The target is an HD/PDEase domain-containing protein from the TACK group.

Target sequence: MDPRLIEAINKIRDESLKEAVLDLVKEPSLNLSGALYEGLRVEDSPASLSRHHSYPGGLLEHILSTLRIALTLCDCVEEIYHGKVNRDLVIAGVILHDILKPLMYVARDDGGYKSSPLSERVDHLTLITSELVRRGLPLEIVHVVCAHHGDAGPISPKTLEALICHVADVADSTLNGKVLRAAKYLIKEVTGQPVEVIDSKTAFELVHLKAKEGWEGVREALTGSNLMEE

Starting nanobody, numbered sequentially rather than by an antibody scheme: QLQLVESGGGLVQAGGSMRLSCAASGSSTSFASGWHRQAPGKQRELVAAITDYGPFYDDSVKGRFTISRDNTKNTVYLQMNSLKVEDTAVYYCARKDSLGKDAKTYWGQGTQVTVSS

Backbone model:
């Protein structure tokens, strides 16, 4: 388990909630009618097939980035708006809402992903919401997770914690998704070949390189011709 | 610290073949790897480079040289076929670990390739 994720879970002060989150993160599995479903490792899973964080380890990056944004929003609420926010619910909500996504995907030989058979019948939000209810977690946590998709989901956020988690999720998804799209466009234009999978480091570096050095810099980097230049 | 170790050079007759290897020590992955050469009295020139998105070859070696890499061994290869006397040079392995001109380039110490007529 990634030490950064453990560190985040350990910030949860409510011990029963901390233990519940830890149990789900250690074993992102589902027992359904006596059959055990196991997915990808959290560290190896994407967060989507194509839209955002669509690469190995993208799920973990999405959770960690979204959590950082969400905690910053908590700071704004407390320090600027003088409001109250339950940080335990925010931390748990960010971690839990996507934790069963590894069950939604199967790795392909080319390094990309495809939908699992389970995902054809049940989405990840329904699965995690149902699992939280089955485990007897409080309504406040169930709501934060269930409302995580905002107006596009089954219920809009009805608490400040749910709203914070939703806004943070959109911010990170939008940032990463637009960068991946731009980077894939740059690669296709230079090489003539579409790319299904690109890691975040390469994607962010390409976007930066395009801004700094234009099309010429991107072309030279992708062909390796810039090895001559110091 | 990243170190590049070249091997495979030596003496070969014109028309022959030779394979150069460049092994990198360390745990980092590279974005771009390649080979340069410097003939006596000439400037160092890029011969071939490889990224995830394809190889690049100098026109003088296209069709005769093939660059490849084995990421599991962190090693880059240059297969040189149909060698000419003009290919005689010291061959240097080079590597960049990220994109852009500002990224640091790491160099090997070079290996001599001599093509006799």
């Amino acid at each position: 388990m990634d030490p950064r994720l453990i560190e985040a879970i350990n910030k949860i002060r409510d011990e029963s909630l901390k233990e519940a989150v830890l149990d789900l993160v250690k074993e992102p599995s589902l027992n359904l009618s006596g059959a055990l479903y196991e997915g990808l490792r959290v560290e190896d899973s994407p967060a989507s097939l194509s839209r955002h964080h669509s690469y190995p380890g993208g799920l973990l990056e999405h959770i960690l980035s979204t959590l950082r944004i969400a905690l910053t929003l908590c700071d704004c609420v407390e320090e600027i708006y003088h409001g109250k926010v339950n940080r335990d619910l925010v931390i748990a909500g960010v971690i839990l809402h996507d934790i069963l996504k590894p069950l939604m995907y199967v790795a392909r030989d080319d390094g990309g992903y495809k939908s699992s058979p389970l995902s054809e019948r049940v989405d990840h939000l329904t699965l995690i919401t149902s699992e939280l209810v089955r485990r007897g977690l409080p309504l406040e946590i169930v709501h934060v997770v269930c409302a995580h998709h905002g107006d596009a989901g089954p219920i809009s956020p009805k608490t400040l914690e749910a709203l914070i988690c939703h806004v943070a999720d959109v911010a990170d998804s939008t940032l990463n998704g637009k960068v991946l799209r731009a980077a894939k466009y740059l690669i296709k234009e230079v090489t003539g070949q579409p790319v299904e999978v690109i890691d975040s480091k390469t994607a962010f570096e390409l976007v930066h390189l395009k801004a700094k050095e234009g099309w010429e810099g991107v072309r030279e980097a992708l062909t390796g011709s810039n090895l001559m230049e110091e | 610290q990243l170190q590049l170790v070249e091997s495979g050079g030596g003496l070969v007759q014109a028309g022959g073949s030779m394979r150069l290897s460049c092994a990198a020590s360390g745990s980092s992955t590279s974005f771009a790897s390649g080979w340069h050469r410097q003939a006596p009295g000439k400037q160092r020139e890029l011969v071939a480079a490889i990224t995830d998105y394809g190889p690049f070859y100098d026109d003088s070696v296209k069709g005769r040289f093939t660059i490849s890499r084995d990421n599991t061994k962190n090693t880059v290869y240059l297969q040189m076929n149909s060698l000419k006397v003009e290919d005689t040079a010291v061959y240097y392995c080079a590597r960049k670990d990220s994109l852009g001109k500002d990224a640091k380039t790491y160099w090997g110490q070079g290996t001599q390739v001599t093509v006799s007529s």

All structures and outcomes here come from prediction, with no affinity measured.

## Round 1: positions 49 and 54

The first variant carries Ala49→Val/Gly54→Tyr in the binder's CDR2. Ala49 rests against target Gly224, while Gly54 only grazes target Thr223. Computed binding goes down, and the starting design stays. The variant cannot be placed with confidence, so crowding by the larger side chains is only a guess.

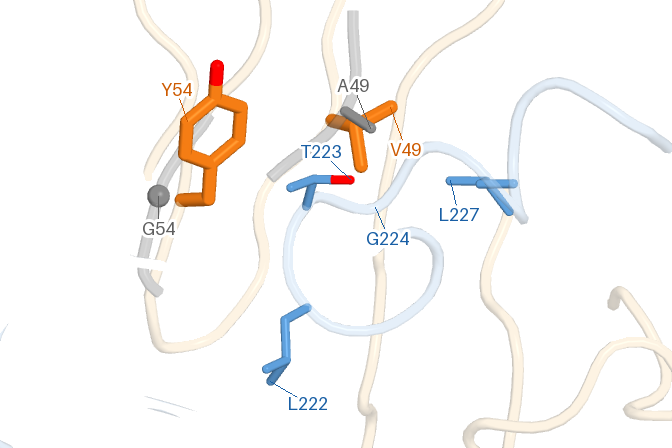
Ala49→Val/Gly54→Tyr, with old side chains in gray, new ones in orange, and target Leu222, Thr223, Gly224 and Leu227 in blue. Each close-up shows one of several predicted models, with close polar atoms joined by dashes; the text counts only contacts that most of the models share.

## Round 2: position 100

Gly100→Leu adds a side chain in CDR3, where glycine makes only glancing contact with target Leu209, Glu213, Ala221 and Asn226. The calculation favors it, making this the best design so far. The leucine lies against target Glu205 and His208, and binder Ser98 gains a hydrogen bond to that glutamate. Better coverage of this helix probably outweighs the contacts lost by binder Lys96 and Lys101.

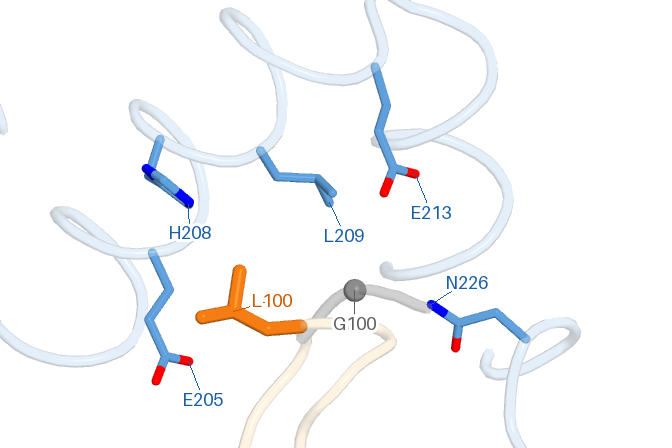
Gly100→Leu beside target Glu205, His208 and Leu209.

## Round 3: positions 32 and 34

Ala32→Ile/Gly34→Ser enlarges two CDR1 residues that brush target Leu227, with Ala32 also near target Gly224. Computed binding falls sharply, and the pair is dropped. No reliable complex emerges. Space may be tight here, but neither mutation can be blamed alone.

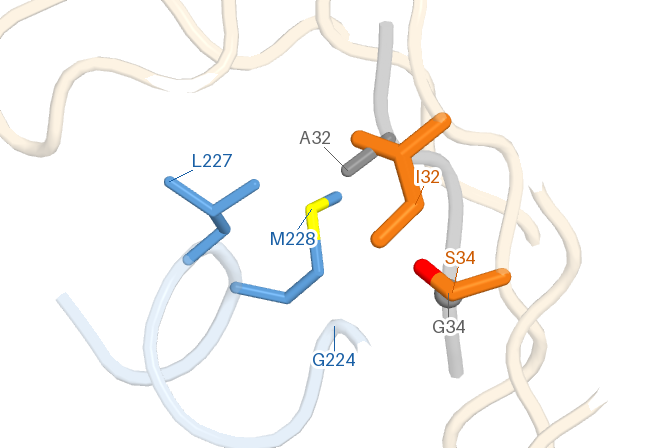
Ala32→Ile/Gly34→Ser near target Gly224, Leu227 and Met228.

## Round 4: positions 34 and 96

Gly34→Trp/Lys96→Leu changes two neighbors of target Leu227: the CDR1 glycine skims it, and the CDR3 lysine leans on it. The pair is strongly disfavored and set aside. Without a trustworthy model, we can only suspect that tryptophan takes up room the target's leucine needs.

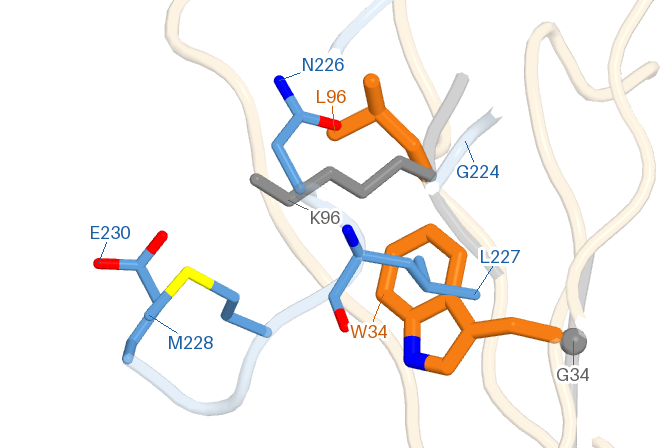
Gly34→Trp/Lys96→Leu laid onto the earlier design's pose, near target Asn226, Leu227 and Met228.

## Round 5: position 32

Ala32→Thr modestly enlarges the CDR1 residue just within reach of target Gly224 and Leu227. Computed binding is essentially unchanged, so alanine stays. Threonine meets both residues more fully, and binder Thr105 gains a hydrogen bond to the backbone of target Leu227. A small branched side chain apparently fits, though the added contacts bring no clear benefit.

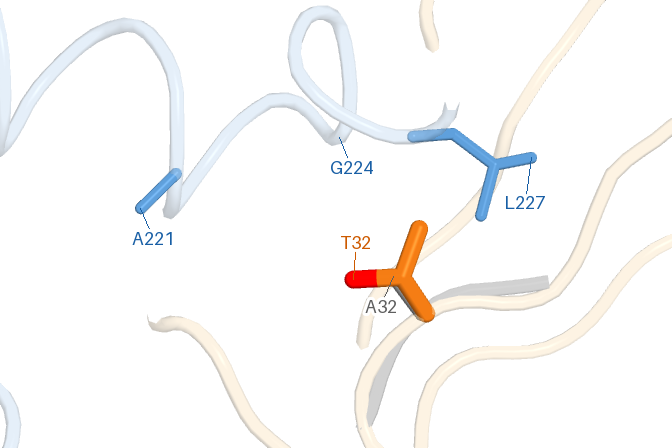
Ala32→Thr with target Ala221, Gly224 and Leu227.

## Round 6: position 56

Phe56→Gln replaces the CDR2 ring that lies across target Thr223 and Ser225. Computed binding drops steeply, and phenylalanine is retained. The variant has no dependable placement on the target. A flexible, polar amide is probably a poor substitute for a broad aromatic face against this loop.

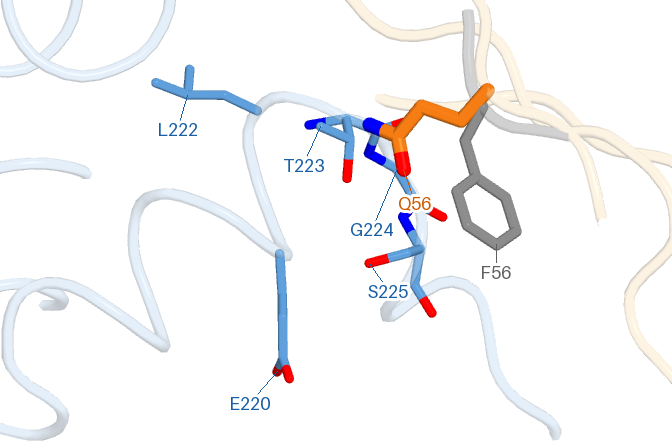
Phe56→Gln overlaid on the earlier design's pose, beside target Thr223, Gly224 and Ser225.

## Round 7: position 100

Leu100→Ile moves the branch point of the CDR3 side chain covering target Glu205 and His208. The calculation disfavors the isomer, so leucine remains. Isoleucine keeps the glutamate contact but loses the histidine, and binder Leu99 lets go of target Thr202. Shape seems to matter here beyond hydrophobicity.

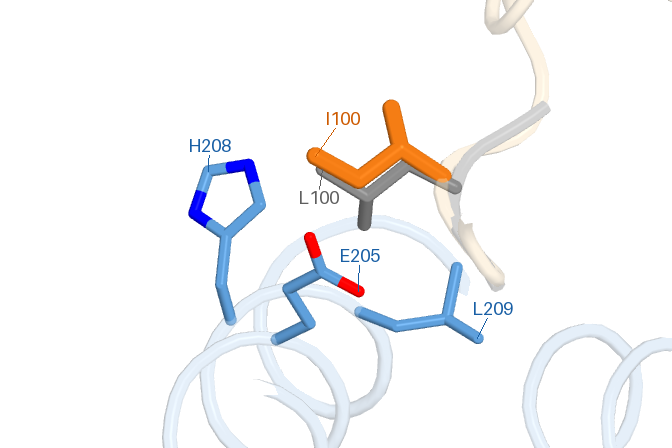
Leu100→Ile against target Glu205, His208 and Leu209.

## Round 8: position 51

Thr51→Asn alters the CDR2 residue that hydrogen-bonds to the backbone of target Leu222. Computed binding declines, and threonine stays. Asparagine preserves the bond, but nearby packing shifts: binder Ala49 trades target Gly224 for Leu227, which binder His36 no longer contacts. The longer side chain may seat the target loop less well.

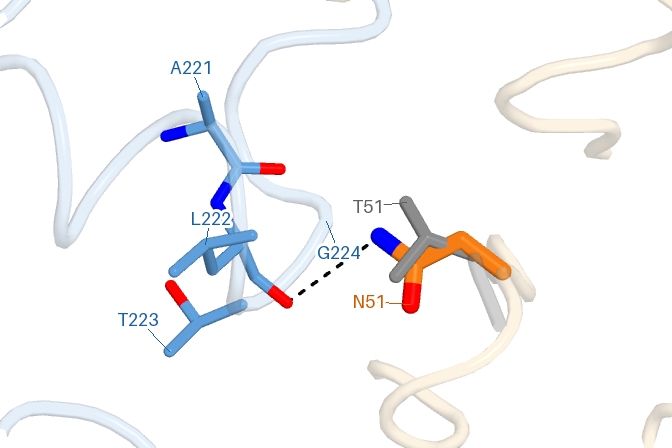
Thr51→Asn alongside target Ala221 through Gly224.

## Round 9: positions 51 and 100

Thr51→Asn/Leu100→Tyr changes both the hydrogen-bond partner of target Leu222 and the residue over target Glu205 and His208. The combination is disfavored and not kept. Tyrosine holds both contacts and adds a hydrogen bond to the histidine, while the packing shifts of round 8 recur. Asparagine could account for the loss, leaving tyrosine's own effect uncertain.

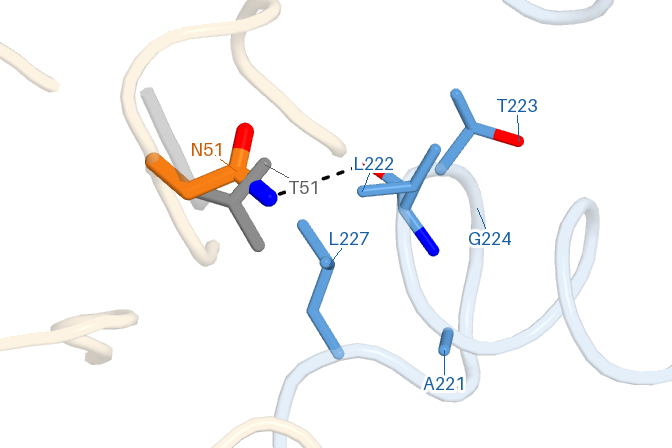
Thr51→Asn with target Leu222, Gly224 and Leu227.

## Round 10: positions 34 and 51

Gly34→Ile/Thr51→Trp adds bulk where glycine grazes target Leu227 and threonine bonds to the backbone of target Leu222. Computed binding ends up far below that of the best design so far, which stands. No convincing complex is predicted, and either larger residue might obstruct the target loop.

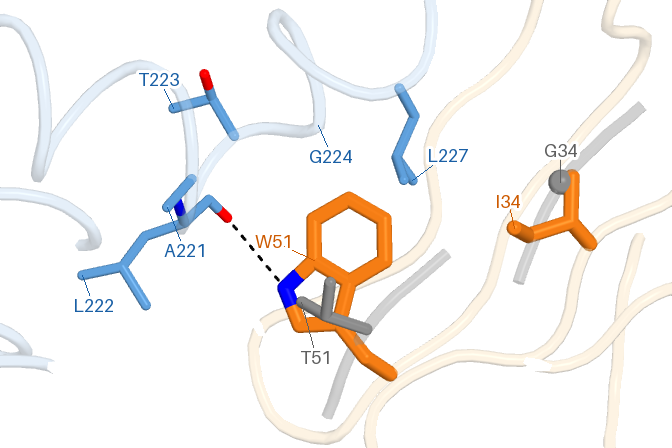
Gly34→Ile/Thr51→Trp near target Leu222, Gly224 and Leu227.

## Round 11: position 55

Pro55→Thr replaces a CDR2 proline that hardly reaches target Thr223. Computed binding goes up, and the mutation joins Leu100 in the best design so far. Threonine's own contact is just as faint, but neighboring binder Gly54 now forms a backbone-to-backbone hydrogen bond with target Leu222. Removing the proline ring plausibly lets CDR2 settle into that pairing.

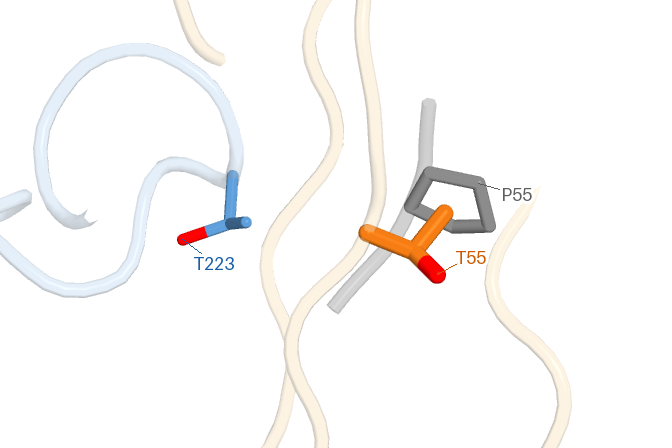
Pro55→Thr beside target Thr223.

## Round 12: position 53

Tyr53→Leu exchanges the CDR2 ring that spans target Ile187 and Leu222. The calculation heavily disfavors this, so tyrosine is kept. Leucine reaches only Ile187 of that pair, suggesting that the ring's length and breadth are needed to bridge the two hydrophobic helical residues.

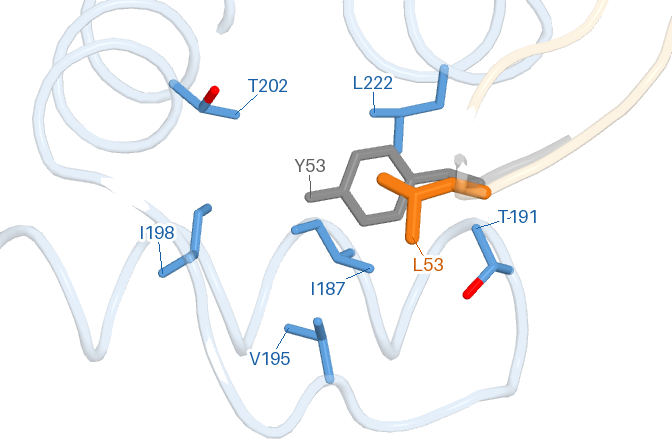
Tyr53→Leu among target Ile187, Thr191, Ile198 and Leu222.

## Round 13: positions 98 and 99

Ser98→Arg/Leu99→Lys puts two positive charges into CDR3. Both original residues hydrogen-bond to target Glu205, and Leu99 also contacts target Leu206, Leu209, Ala221 and Asn226. Computed binding goes down by a wide margin, and the pair is discarded.

Lysine still touches the glutamate, but the hydrogen bonds to it are gone, as are the leucine's other contacts. Binder Arg98 takes over from Asp97 in bonding through its backbone to target Lys201. The long, charged side chains may unseat CDR3 from this partly hydrophobic surface.

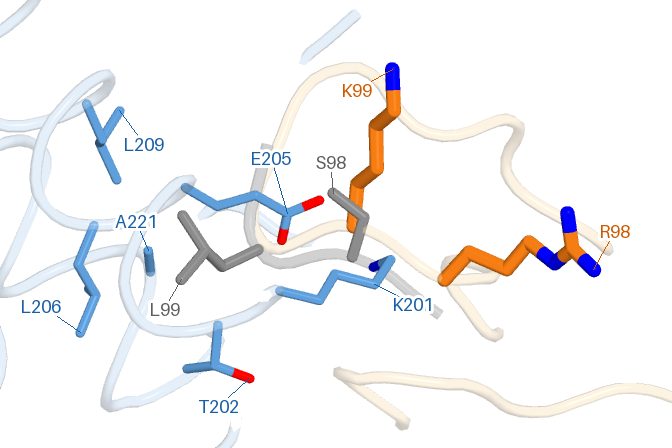
Ser98→Arg/Leu99→Lys with target Lys201, Glu205, Leu206 and Leu209.

## Round 14: positions 56 and 99

Phe56→Tyr/Leu99→Pro alters the ring over target Thr223 and Ser225, along with the leucine whose backbone bonds to target Glu205 and Asn226. Computed binding holds about level, and neither mutation is adopted. Tyrosine reproduces phenylalanine's contacts. Proline, lacking an amide hydrogen, loses the bond to the glutamate and some packing, which new contacts from binder Lys96, Leu100 and Lys101 may offset.

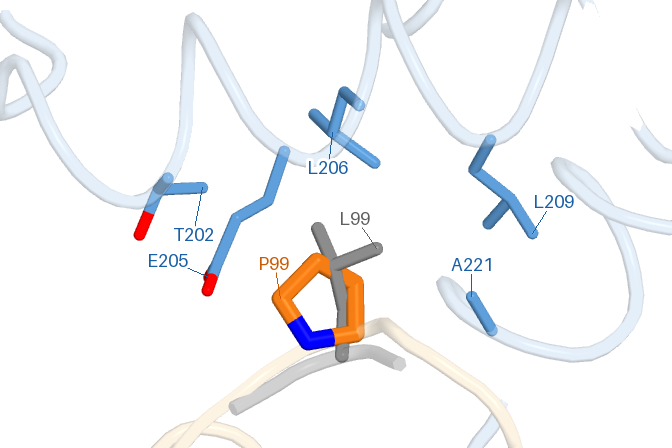
Leu99→Pro near target Glu205, Leu206, Leu209 and Ala221.

## Round 15: positions 96 and 99

Lys96→Arg/Leu99→Ala changes the CDR3 lysine resting on target Leu227 and trims the leucine nestled among target Glu205, Leu206, Leu209 and Ala221. The pair is favored and becomes the best design so far.

Arginine keeps the lysine's contact and hydrogen-bonds to both the backbone and side chain of target Asn226. Alanine gives up packing but retains the backbone bonds, while binder Leu100 extends onto target Leu209. Arginine's extra donors offer a likely explanation, although neither mutation is tested alone.

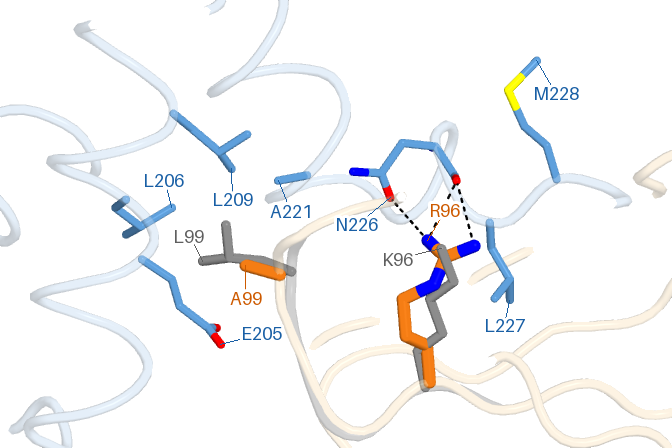
Lys96→Arg/Leu99→Ala with target Glu205, Leu209, Asn226 and Leu227.

## Round 16: positions 99 and 100

Ala99→Met/Leu100→Ser shifts bulk along CDR3. The alanine's backbone bonds to target Glu205 and Asn226, and the leucine covers target Glu205, His208 and Leu209. Computed binding decreases, so both residues stay. Methionine gains packing, including on target Leu206 and Ala221, but loses the bond to the glutamate, and serine finds no lasting contact. Filling position 99 apparently cannot repay those losses.

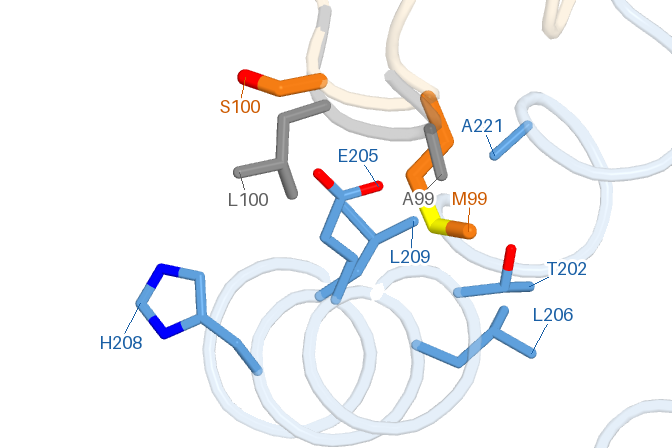
Ala99→Met/Leu100→Ser beside target Glu205, Leu206, His208 and Leu209.

## Round 17: position 32

Ala32→Tyr places a large ring where the CDR1 alanine lightly touches target Gly224 and Leu227. It is strongly disfavored by the calculation and left out. Tyrosine presses against both residues, but binder Leu46, Phe56 and Ala94 lose their respective contacts with target Ser225, Thr223 and Leu227. Since threonine is tolerated here, the ring is probably large enough to wedge the loop away.

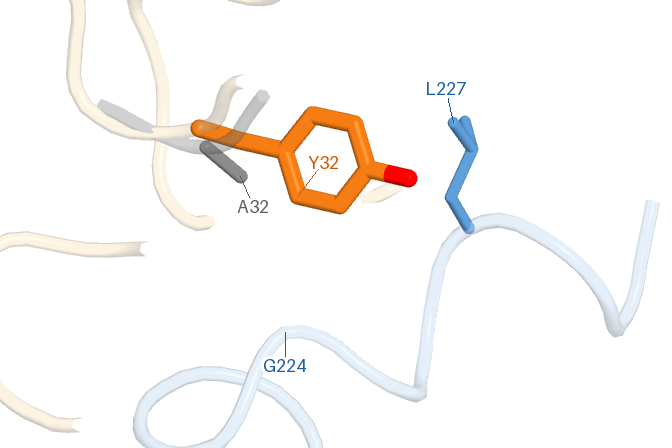
Ala32→Tyr against target Gly224 and Leu227.

## What this target wants

The best design overall carries Pro55→Thr/Lys96→Arg/Leu99→Ala/Gly100→Leu. Its interface is confidently predicted, and its computed binding is far above that of the start.

Final sequence: QLQLVESGGGLVQAGGSMRLSCAASGSSTSFASGWHRQAPGKQRELVAAITDYGTFYDDSVKGRFTISRDNTKNTVYLQMNSLKVEDTAVYYCARRDSALKDAKTYWGQGTQVTVSS

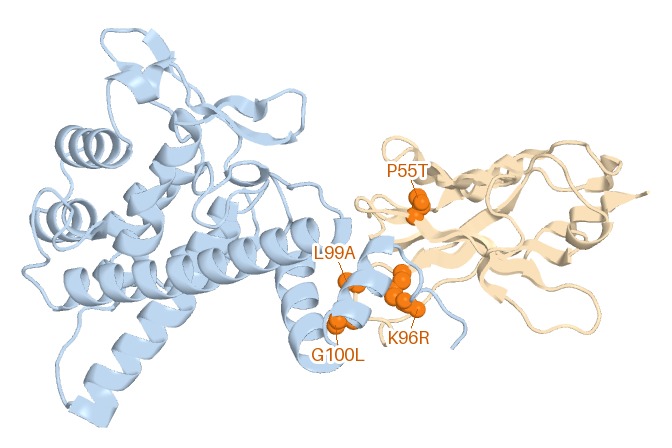
The whole final complex, with the target in pale blue, the binder in pale orange and side chains that differ from the start as orange spheres.

The predictions favor a binder that holds the target's Leu222–Leu227 stretch while covering the helix around target Glu205. In the binder's CDR2, that means tyrosine at 53 to bridge target Ile187 and Leu222, and an aromatic ring at 56 over target Thr223 and Ser225. Threonine is preferred at 51 for its compact hydrogen bond, and at 55, apparently for backbone freedom.

In CDR3, the calculation favors leucine at 100 against target Glu205, His208 and Leu209, with binder Ser98 bonding to the glutamate. Arginine at 96, reaching target Asn226, is favored together with alanine at 99, where the backbone seems to matter more than a large side chain.

The predictions argue against losing either CDR2 ring, placing asparagine at 51, or putting positive charges at both 98 and 99. They also favor keeping binder position 32 small beside target Leu227. Glycine is the safest choice at 34, although its replacements are tested only alongside other mutations.